The target is a toxin from Rhizobium: MSYRLTRRAADNIREIYRRGTEIFGEAQAEAYHLHLEYVFELIADNPQISPERTEITPPARVHPAGSHLVIYRLKDNGDVIIIAVPNARADWQDNFG

The starting design is a 94-residue minibinder: NKLIRQLKKLIKAIKKFRKQLKTKSPKELFRIAVRIMRRTRRLHHTVVRTKASKRARRLLQRAKILFRRVMHKFFKKHPKLRIKFILEQVSKDD

Modelled complex:
């Protein structure tokens, strides 16, 4: 609600749903996306819940969500921008410098 | 205060949407939900930009909480619409 998605994050979310449905079925995929939405809203309400990681370029904040990470930043206007939702075990840092 | 009136109108719109859950089609309900979300975001930006009063911030939080509860009921009946609604949050700016 108080968050926005980049195109990359939206693509990540679509793939998570598609793959989750294929592997585990629609009920499990829907339950997992309920959890993702909960985490997105938690971040939107408490954007400094995770510290900024300066080892990432540009700097970003990282919060766990199930088997994934939520990569996000806080804009000056109060918006939370969810940049990516990579698998926690992937080499996600290779995409952030 | 104009911002206070706008926030009270937002809360009234969410309460109306809650009553409509039983009478309107899922397609129309989804469209209404997206409009409420966008209106809530606009008022959120105004509250931040103007460094609004504690009362304004409290009304915005009440609206957000109420809207989440109503959307929870909507998605229980229409779980496939949850991901579609999440994807409405895509920013053209980023």
């Amino acid at each position: 609600m108080s968050y926005r998605l980049t195109r990359r994050a939206a693509d990540n979310i679509r793939e998570i749903y598609r793959r989750g449905t294929e592997i585990f079925g629609e009920a499990q995929a829907e339950a997992y996306h309920l959890h993702l939405e909960y985490v997105f809203e938690l971040i939107a309400d408490n954007p400094q819940i995770s510290p900024e990681r300066t080892e990432i370029t540009p700097p970003a904040r990282v919060h766990p969500a199930g088997s994934h990470l939520v990569i996000y930043r806080l804009k000056d206007n109060g918006d939370v921008i969810i940049i990516a939702v990579p698998n926690a075990r992937a080499d996600w840092q290779d995409n952030f410098g | 205060n104009k911002l206070i009136r706008q926030l009270k109108k937002l809360i009234k719109a969410i309460k109306k949407f809650r009553k409509q859950l039983k009478t309107k089609s899922p397609k129309e309900l989804f469209r209404i939900a997206v409009r409420i979300m966008r209106r809530t975001r606009r008022l959120h930006h105004t509250v931040v930009r103007t460094k609004a009063s504690k009362r304004a911030r409290r009304l915005l939080q009440r609206a957000k909480i109420l809207f989440r509860r109503v959307m929870h009921k909507f998605f229980k009946k229409h779980p496939k619409l949850r991901i579609k609604f999440i994807l409405e949050q895509v920013s053209k700016d980023d």

All structures and binding changes described here are computed predictions, with nothing measured in the lab.

## Mutant 1: F67V

F67, in the binder's third helix, rests against the target's M1. With F67V, the predicted affinity for the target falls sharply.

Valine makes no lasting contact, and the neighboring binder residue R68 stops leaning on target E41. The large ring probably both reaches M1 and helps position that arginine. The starting sequence remains the working design.

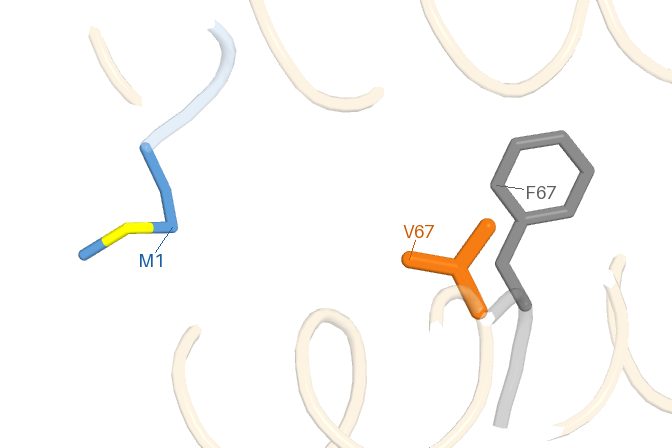
F67V beside target M1, with the old side chain in gray, the new one in orange and the target residue in blue. Each close-up shows one of several predicted models, with close polar atoms joined by dashes; only those that persist from model to model count as bonds in the text.

## Mutant 2: V48H and P79H

V48 in binder helix 2 touches target N77, while P79 in helix 4 touches target E30. Evaluated together, V48H and P79H hurt predicted binding.

H48 meets the target's N77 and G78 and hydrogen bonds to its D76 backbone. H79 still touches E30, which gains a salt bridge with binder R82. These added contacts don't explain the loss, and neither mutation is kept.

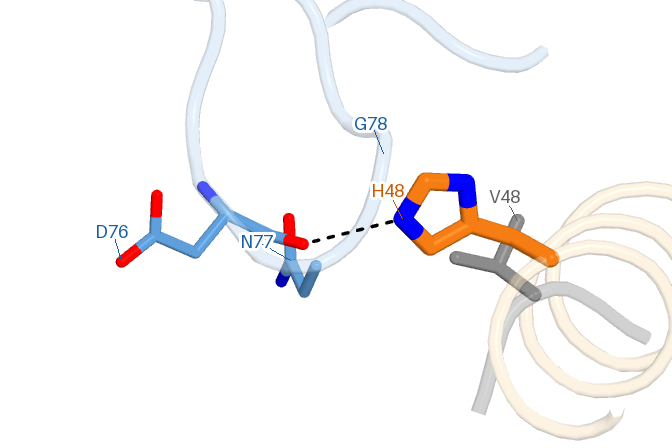
V48H beside target D76, N77 and G78.

## Mutant 3: F67V and R68K

In binder helix 3, F67 touches target M1, and R68 forms salt bridges with target E41 and D45. Introducing F67V and R68K is predicted to lower binding greatly.

The binder can no longer be placed reliably, so its new contacts are unknown. F67V was already costly alone, which leaves the share due to R68K unclear. The pair is dropped.

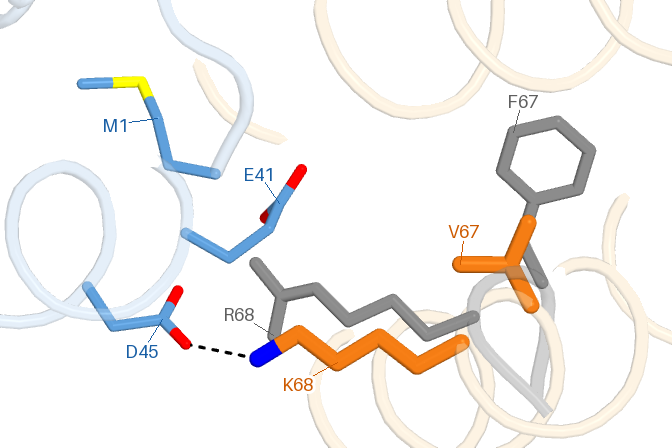
F67V and R68K with target M1, E41 and D45.

## Mutant 4: R41N and R82K

R41 in binder helix 2 lies against target R4, despite their like charges. R82 in helix 4 stretches along target H33, L34 and E37, forming a salt bridge with the last. Following R41N and R82K, the binder is expected to bind much more weakly.

N41 hydrogen bonds to target S2. K82 keeps the salt bridge but loses H33, and binder V90 loses a backbone hydrogen bond with R4. Either arginine's reach may matter, and both stay in the working design.

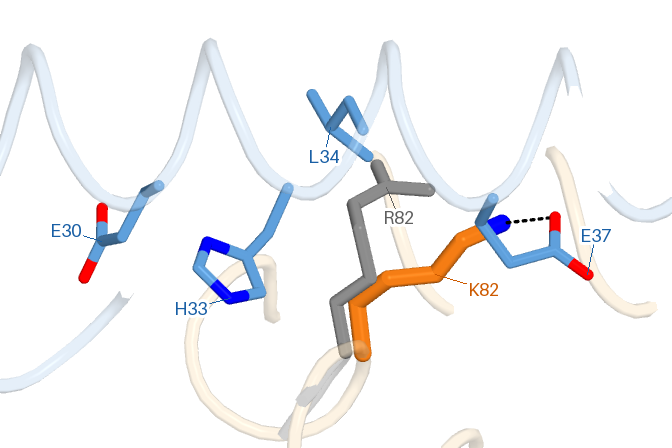
R82K among target E30, H33, L34 and E37.

## Mutant 5: R68K

Binder R68, the partner of target E41 and D45, now changes alone. In the working design, R68K seems unfavorable to modelled binding.

Lysine only grazes E41, and the salt bridges disappear. Since the charge is unchanged, arginine's longer reach and broad guanidinium group are probably what let it span these acids. R68 stays.

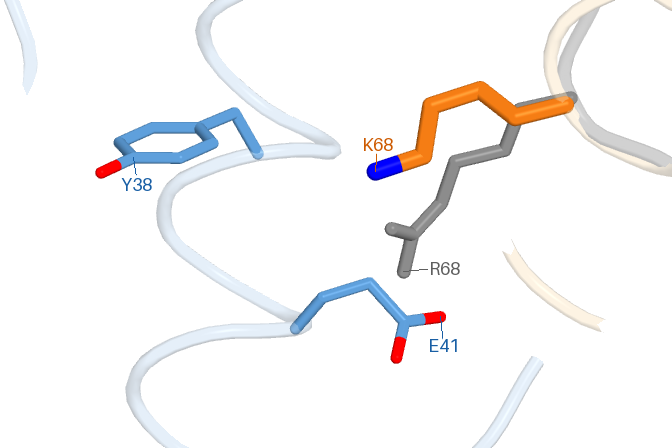
R68K near target Y38 and E41, with the old binder overlaid on the new pose.

## Mutant 6: I86T

I86 in binder helix 4 sits against target E37 and F40. With I86T, the computed affinity rises.

Threonine keeps the F40 contact and hydrogen bonds to target H33, although binder Q89 and V90 lose backbone hydrogen bonds with target R4. A compact, branched side chain with a hydroxyl may suit this partly polar site, at least in the present sequence. I86T joins the working design.

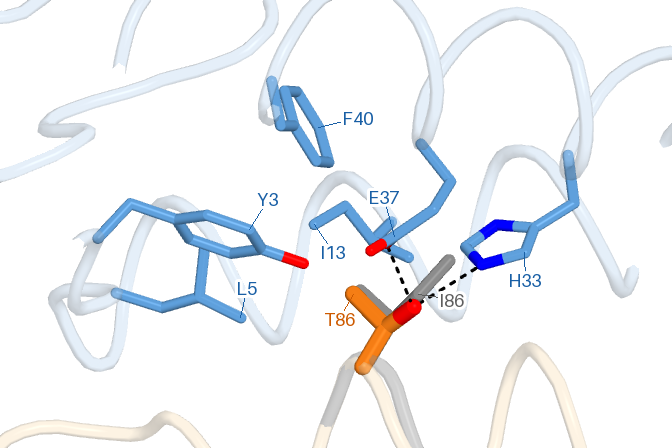
I86T surrounded by target Y3, L5, I13, H33, E37 and F40.

## Mutant 7: K64H and T86N

K64 in binder helix 3 hydrogen bonds to target S2, while T86 contacts target H33 and F40. When evaluated, K64H with T86N neither clearly helps nor hurts predicted binding.

H64 touches the target's M1 and S2 and bonds to the M1 backbone. N86 hydrogen bonds to target Y3, H33 and E37 but leaves F40. The new bonds may only repay the cost of shedding water, or the mutations may offset each other. Neither is kept.

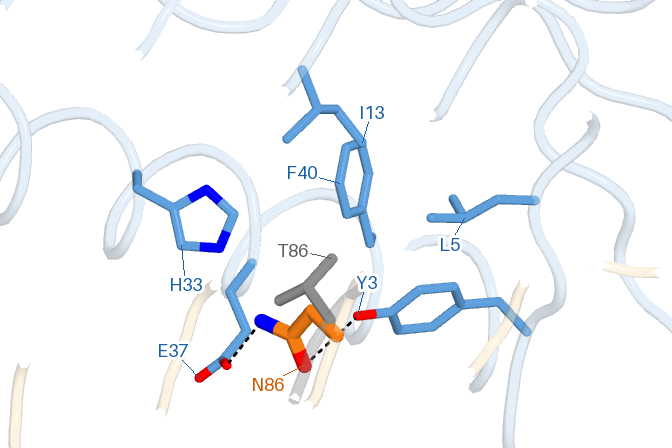
T86N with nearby target residues, including Y3, H33, E37 and F40.

## Mutant 8: K9R and H44L

K9 in binder helix 1 has no lasting target contact, and H44 in helix 2 hydrogen bonds to the backbone of target G78. Introducing K9R and H44L is predicted to raise binding.

L44 settles against target M1 and S2. Elsewhere, binder K64 gains a salt bridge with target D45, and binder Q89 regains its backbone bond with target R4. R9 still doesn't engage the target, so leucine's nonpolar contact is the likelier cause, though it isn't tested alone. Both mutations are carried forward.

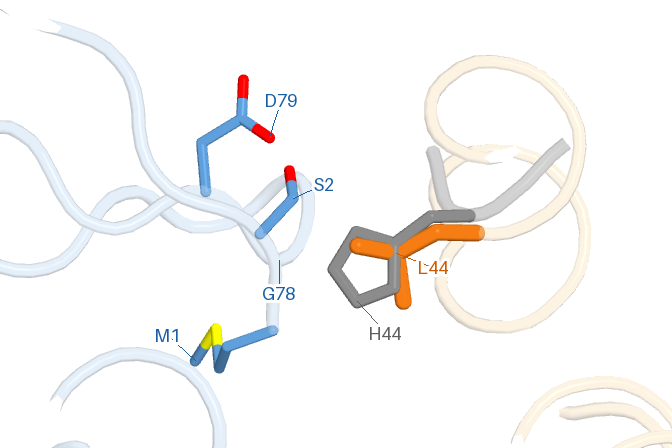
H44L near target M1, S2, G78 and D79.

## Mutant 9: H45R and K64R

H45 in binder helix 2 touches target N77 and hydrogen bonds to D79. Binder K64 bonds to the target's M1 backbone and pairs with D45. Following H45R and K64R, the binder is expected to bind more weakly.

R45 forms a salt bridge with D79 but brings positive charge close to target R4. R64 keeps D45 and loses M1, while binder Q89 and V90 lose backbone bonds with R4. Repulsion near R4 may outweigh the new charge pair. The working design is unchanged.

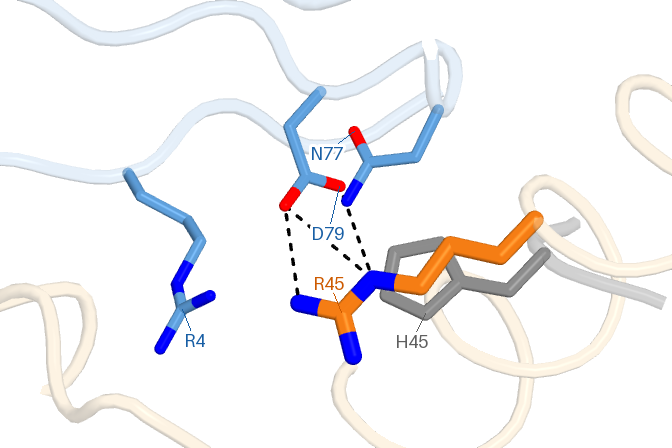
H45R with target R4, N77 and D79.

## Mutant 10: L87D

L87 in binder helix 4 nestles against target A10, I13 and R14. Placed in the working design, L87D appears highly unfavorable to predicted binding.

Aspartate forms a salt bridge with R14 but gives up the nonpolar contacts. Binder I83 also slips off target I13 and H33, and binder K80 loses its salt bridge with target E26. This patch probably needs hydrophobic cover that a charge pair cannot replace, and L87 stays.

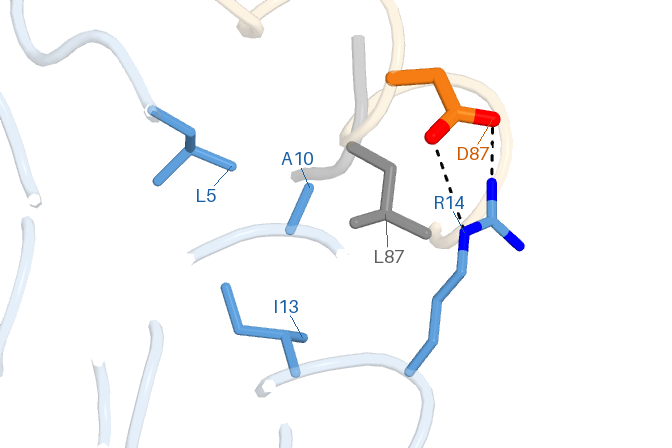
L87D facing target L5, A10, I13 and R14.

## Mutant 11: M71R and Q89H

M71 in binder helix 3 makes no stable target contact. Q89, at the end of helix 4, touches and hydrogen bonds to target Y3, and makes backbone bonds with R4 and L5. With M71R and Q89H, the predicted affinity rises.

R71 forms a salt bridge with target E41. H89 keeps the backbone bonds and lies against both Y3 and L5, though the hydrogen bond to Y3 goes. The new charge pair, the ring's fit or both could be responsible. Both mutations enter the working design.

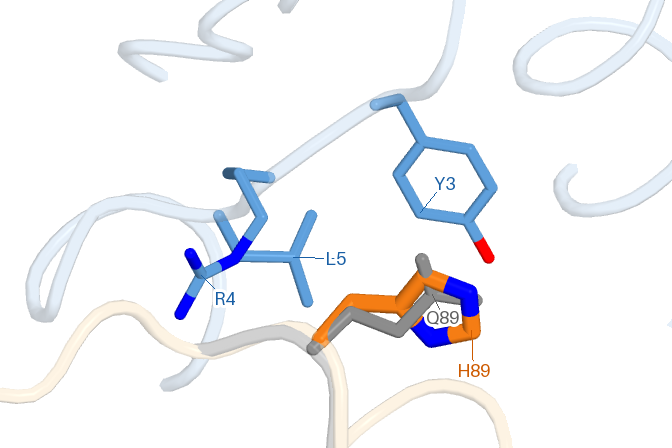
Q89H alongside target Y3, R4 and L5.

## Mutant 12: T86F and S91D

Binder T86 contacts target H33 and F40. S91, in the binder's tail, touches target R4 and pairs backbone to backbone with L5. Evaluated as a pair, T86F and S91D badly hurt computed binding.

F86 touches target Y3, L5, I13, H33, E37 and F40, and D91 adds a salt bridge with R4. However, the hydrogen bond to H33 is gone, and binder L87 loses I13. The bulky ring may crowd out its neighbor, though D91 could also contribute. Both are discarded.

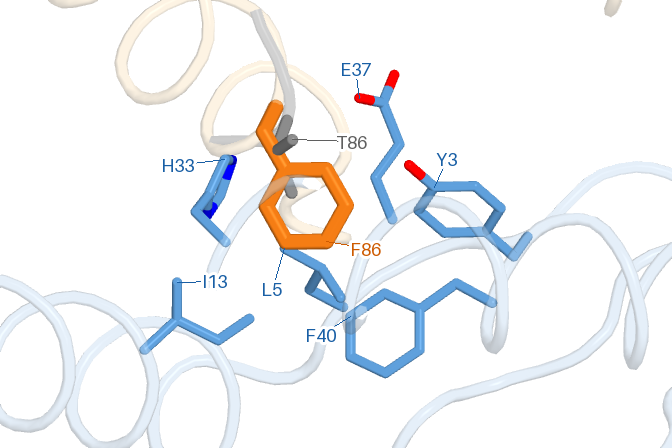
T86F amid target Y3, L5, I13, H33, E37 and F40.

## Mutant 13: T86K and V90M

Binder T86 hydrogen bonds to target H33, while V90, just past helix 4, touches target L5 and makes a backbone bond with R4. Introducing T86K and V90M is expected to lower binding steeply.

No trustworthy arrangement of the complex emerges, so contacts cannot explain the result. One possibility is that the longer side chains don't fit here. Neither is kept.

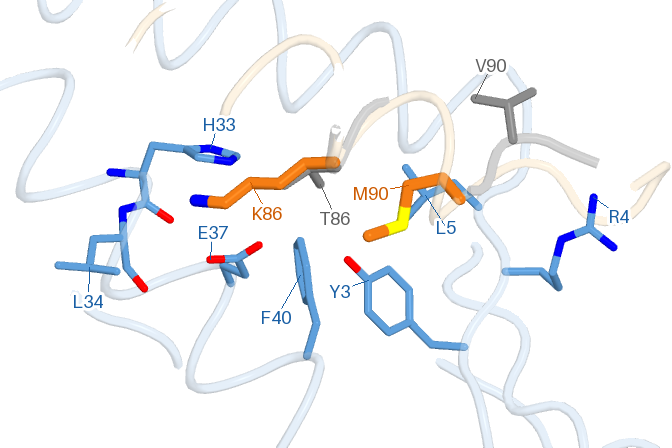
T86K and V90M overlaid on the earlier design's pose, near target residues including R4, L5, H33 and F40.

## Mutant 14: K64F and I83H

Binder K64 links to target M1 and D45, and I83 in helix 4 rests against target I13, Y17 and H33. Following K64F and I83H, the binder is predicted to bind far more weakly.

Its position on the target is again uncertain. Phenylalanine cannot form the D45 salt bridge, and histidine is more polar than isoleucine, so either could be at fault. The pair is dropped.

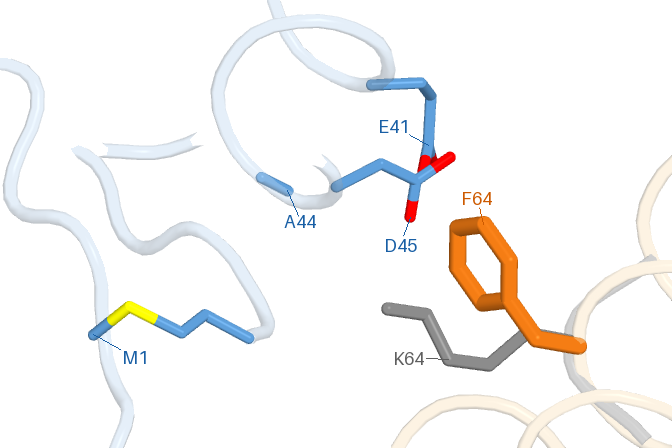
K64F overlaid on the earlier design's pose, with target M1, E41, A44 and D45.

## Mutant 15: T86I

Binder T86, which contacts target H33 and F40, reverts to its original isoleucine. In the current working design, T86I seems to matter little for predicted binding.

I86 touches target I13, E37 and F40. Binder R71 gains a salt bridge with E37, while binder R82 loses H33. Threonine's earlier advantage apparently depends on context, and R71, absent then, may compensate now. T86 is retained.

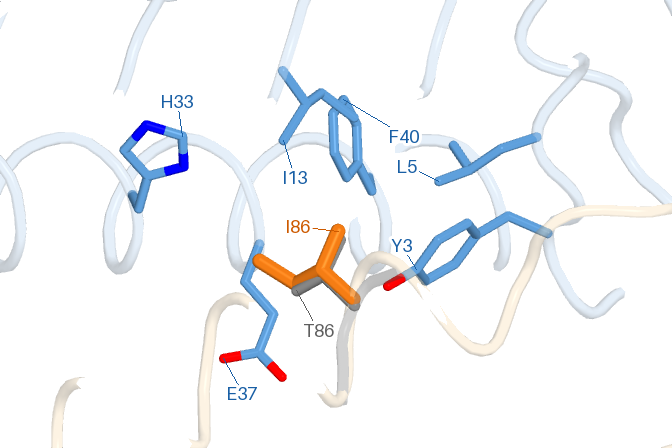
T86I with surrounding target residues, including I13, H33, E37 and F40.

## Mutant 16: Q61N

Q61 in binder helix 3 has no persistent contact with the target. With Q61N, the modelled affinity stays about where it was.

Asparagine doesn't engage the target either, which probably explains the lack of effect. The mutation is not adopted.

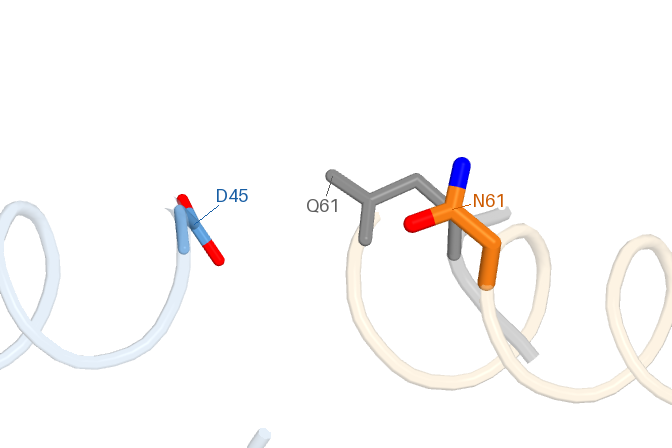
Q61N shown with target D45.

## The final design

The best design overall is mutant 11, which carries K9R, H44L, M71R, I86T and Q89H. It is predicted to bind far better than the starting design, and its interface is modelled with confidence.

Its sequence is: NKLIRQLKRLIKAIKKFRKQLKTKSPKELFRIAVRIMRRTRRLLHTVVRTKASKRARRLLQRAKILFRRVRHKFFKKHPKLRIKFTLEHVSKDD

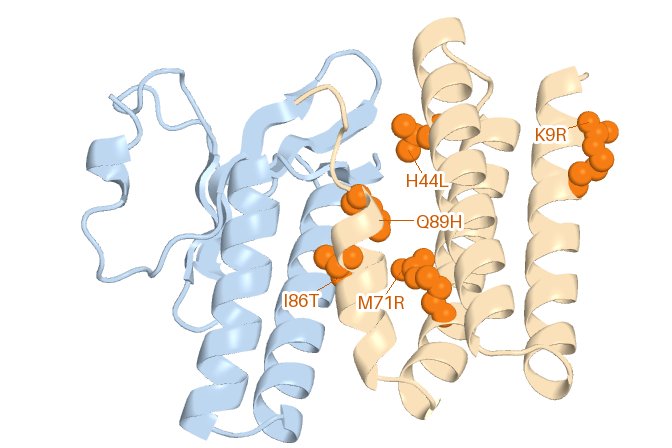
The final complex, with the target in pale blue, the binder in pale orange and side chains that differ from the start as orange spheres.

## What this target wants

The predictions favor hydrophobic residues on binder helix 4, with L87 and probably I83 covering the area around target I13. Position 86 suits a compact side chain such as threonine or isoleucine. Nearby, binder K80 and R82 pair with target E26 and E37, while binder residues 89 to 91 make backbone bonds along the target strand at R4 and L5.

On helix 3, they favor a large ring at 67 and positive charges facing target E41 and D45: arginine specifically at 68, supported by K64 and R71. On helix 2, leucine at 44 fits beside target M1, although L44, R71 and H89 each arrived in a pair and have no separately established benefit.

The clearest things to avoid are an acid at 87, a small side chain at 67 and lysine at 68. Paired mutants also caution against long or bulky residues at 86, more positive charge near target R4, and replacing binder R41 and R82 together. Extra hydrogen bonds and salt bridges do not reliably improve predicted binding, especially when existing nonpolar contacts are lost in exchange.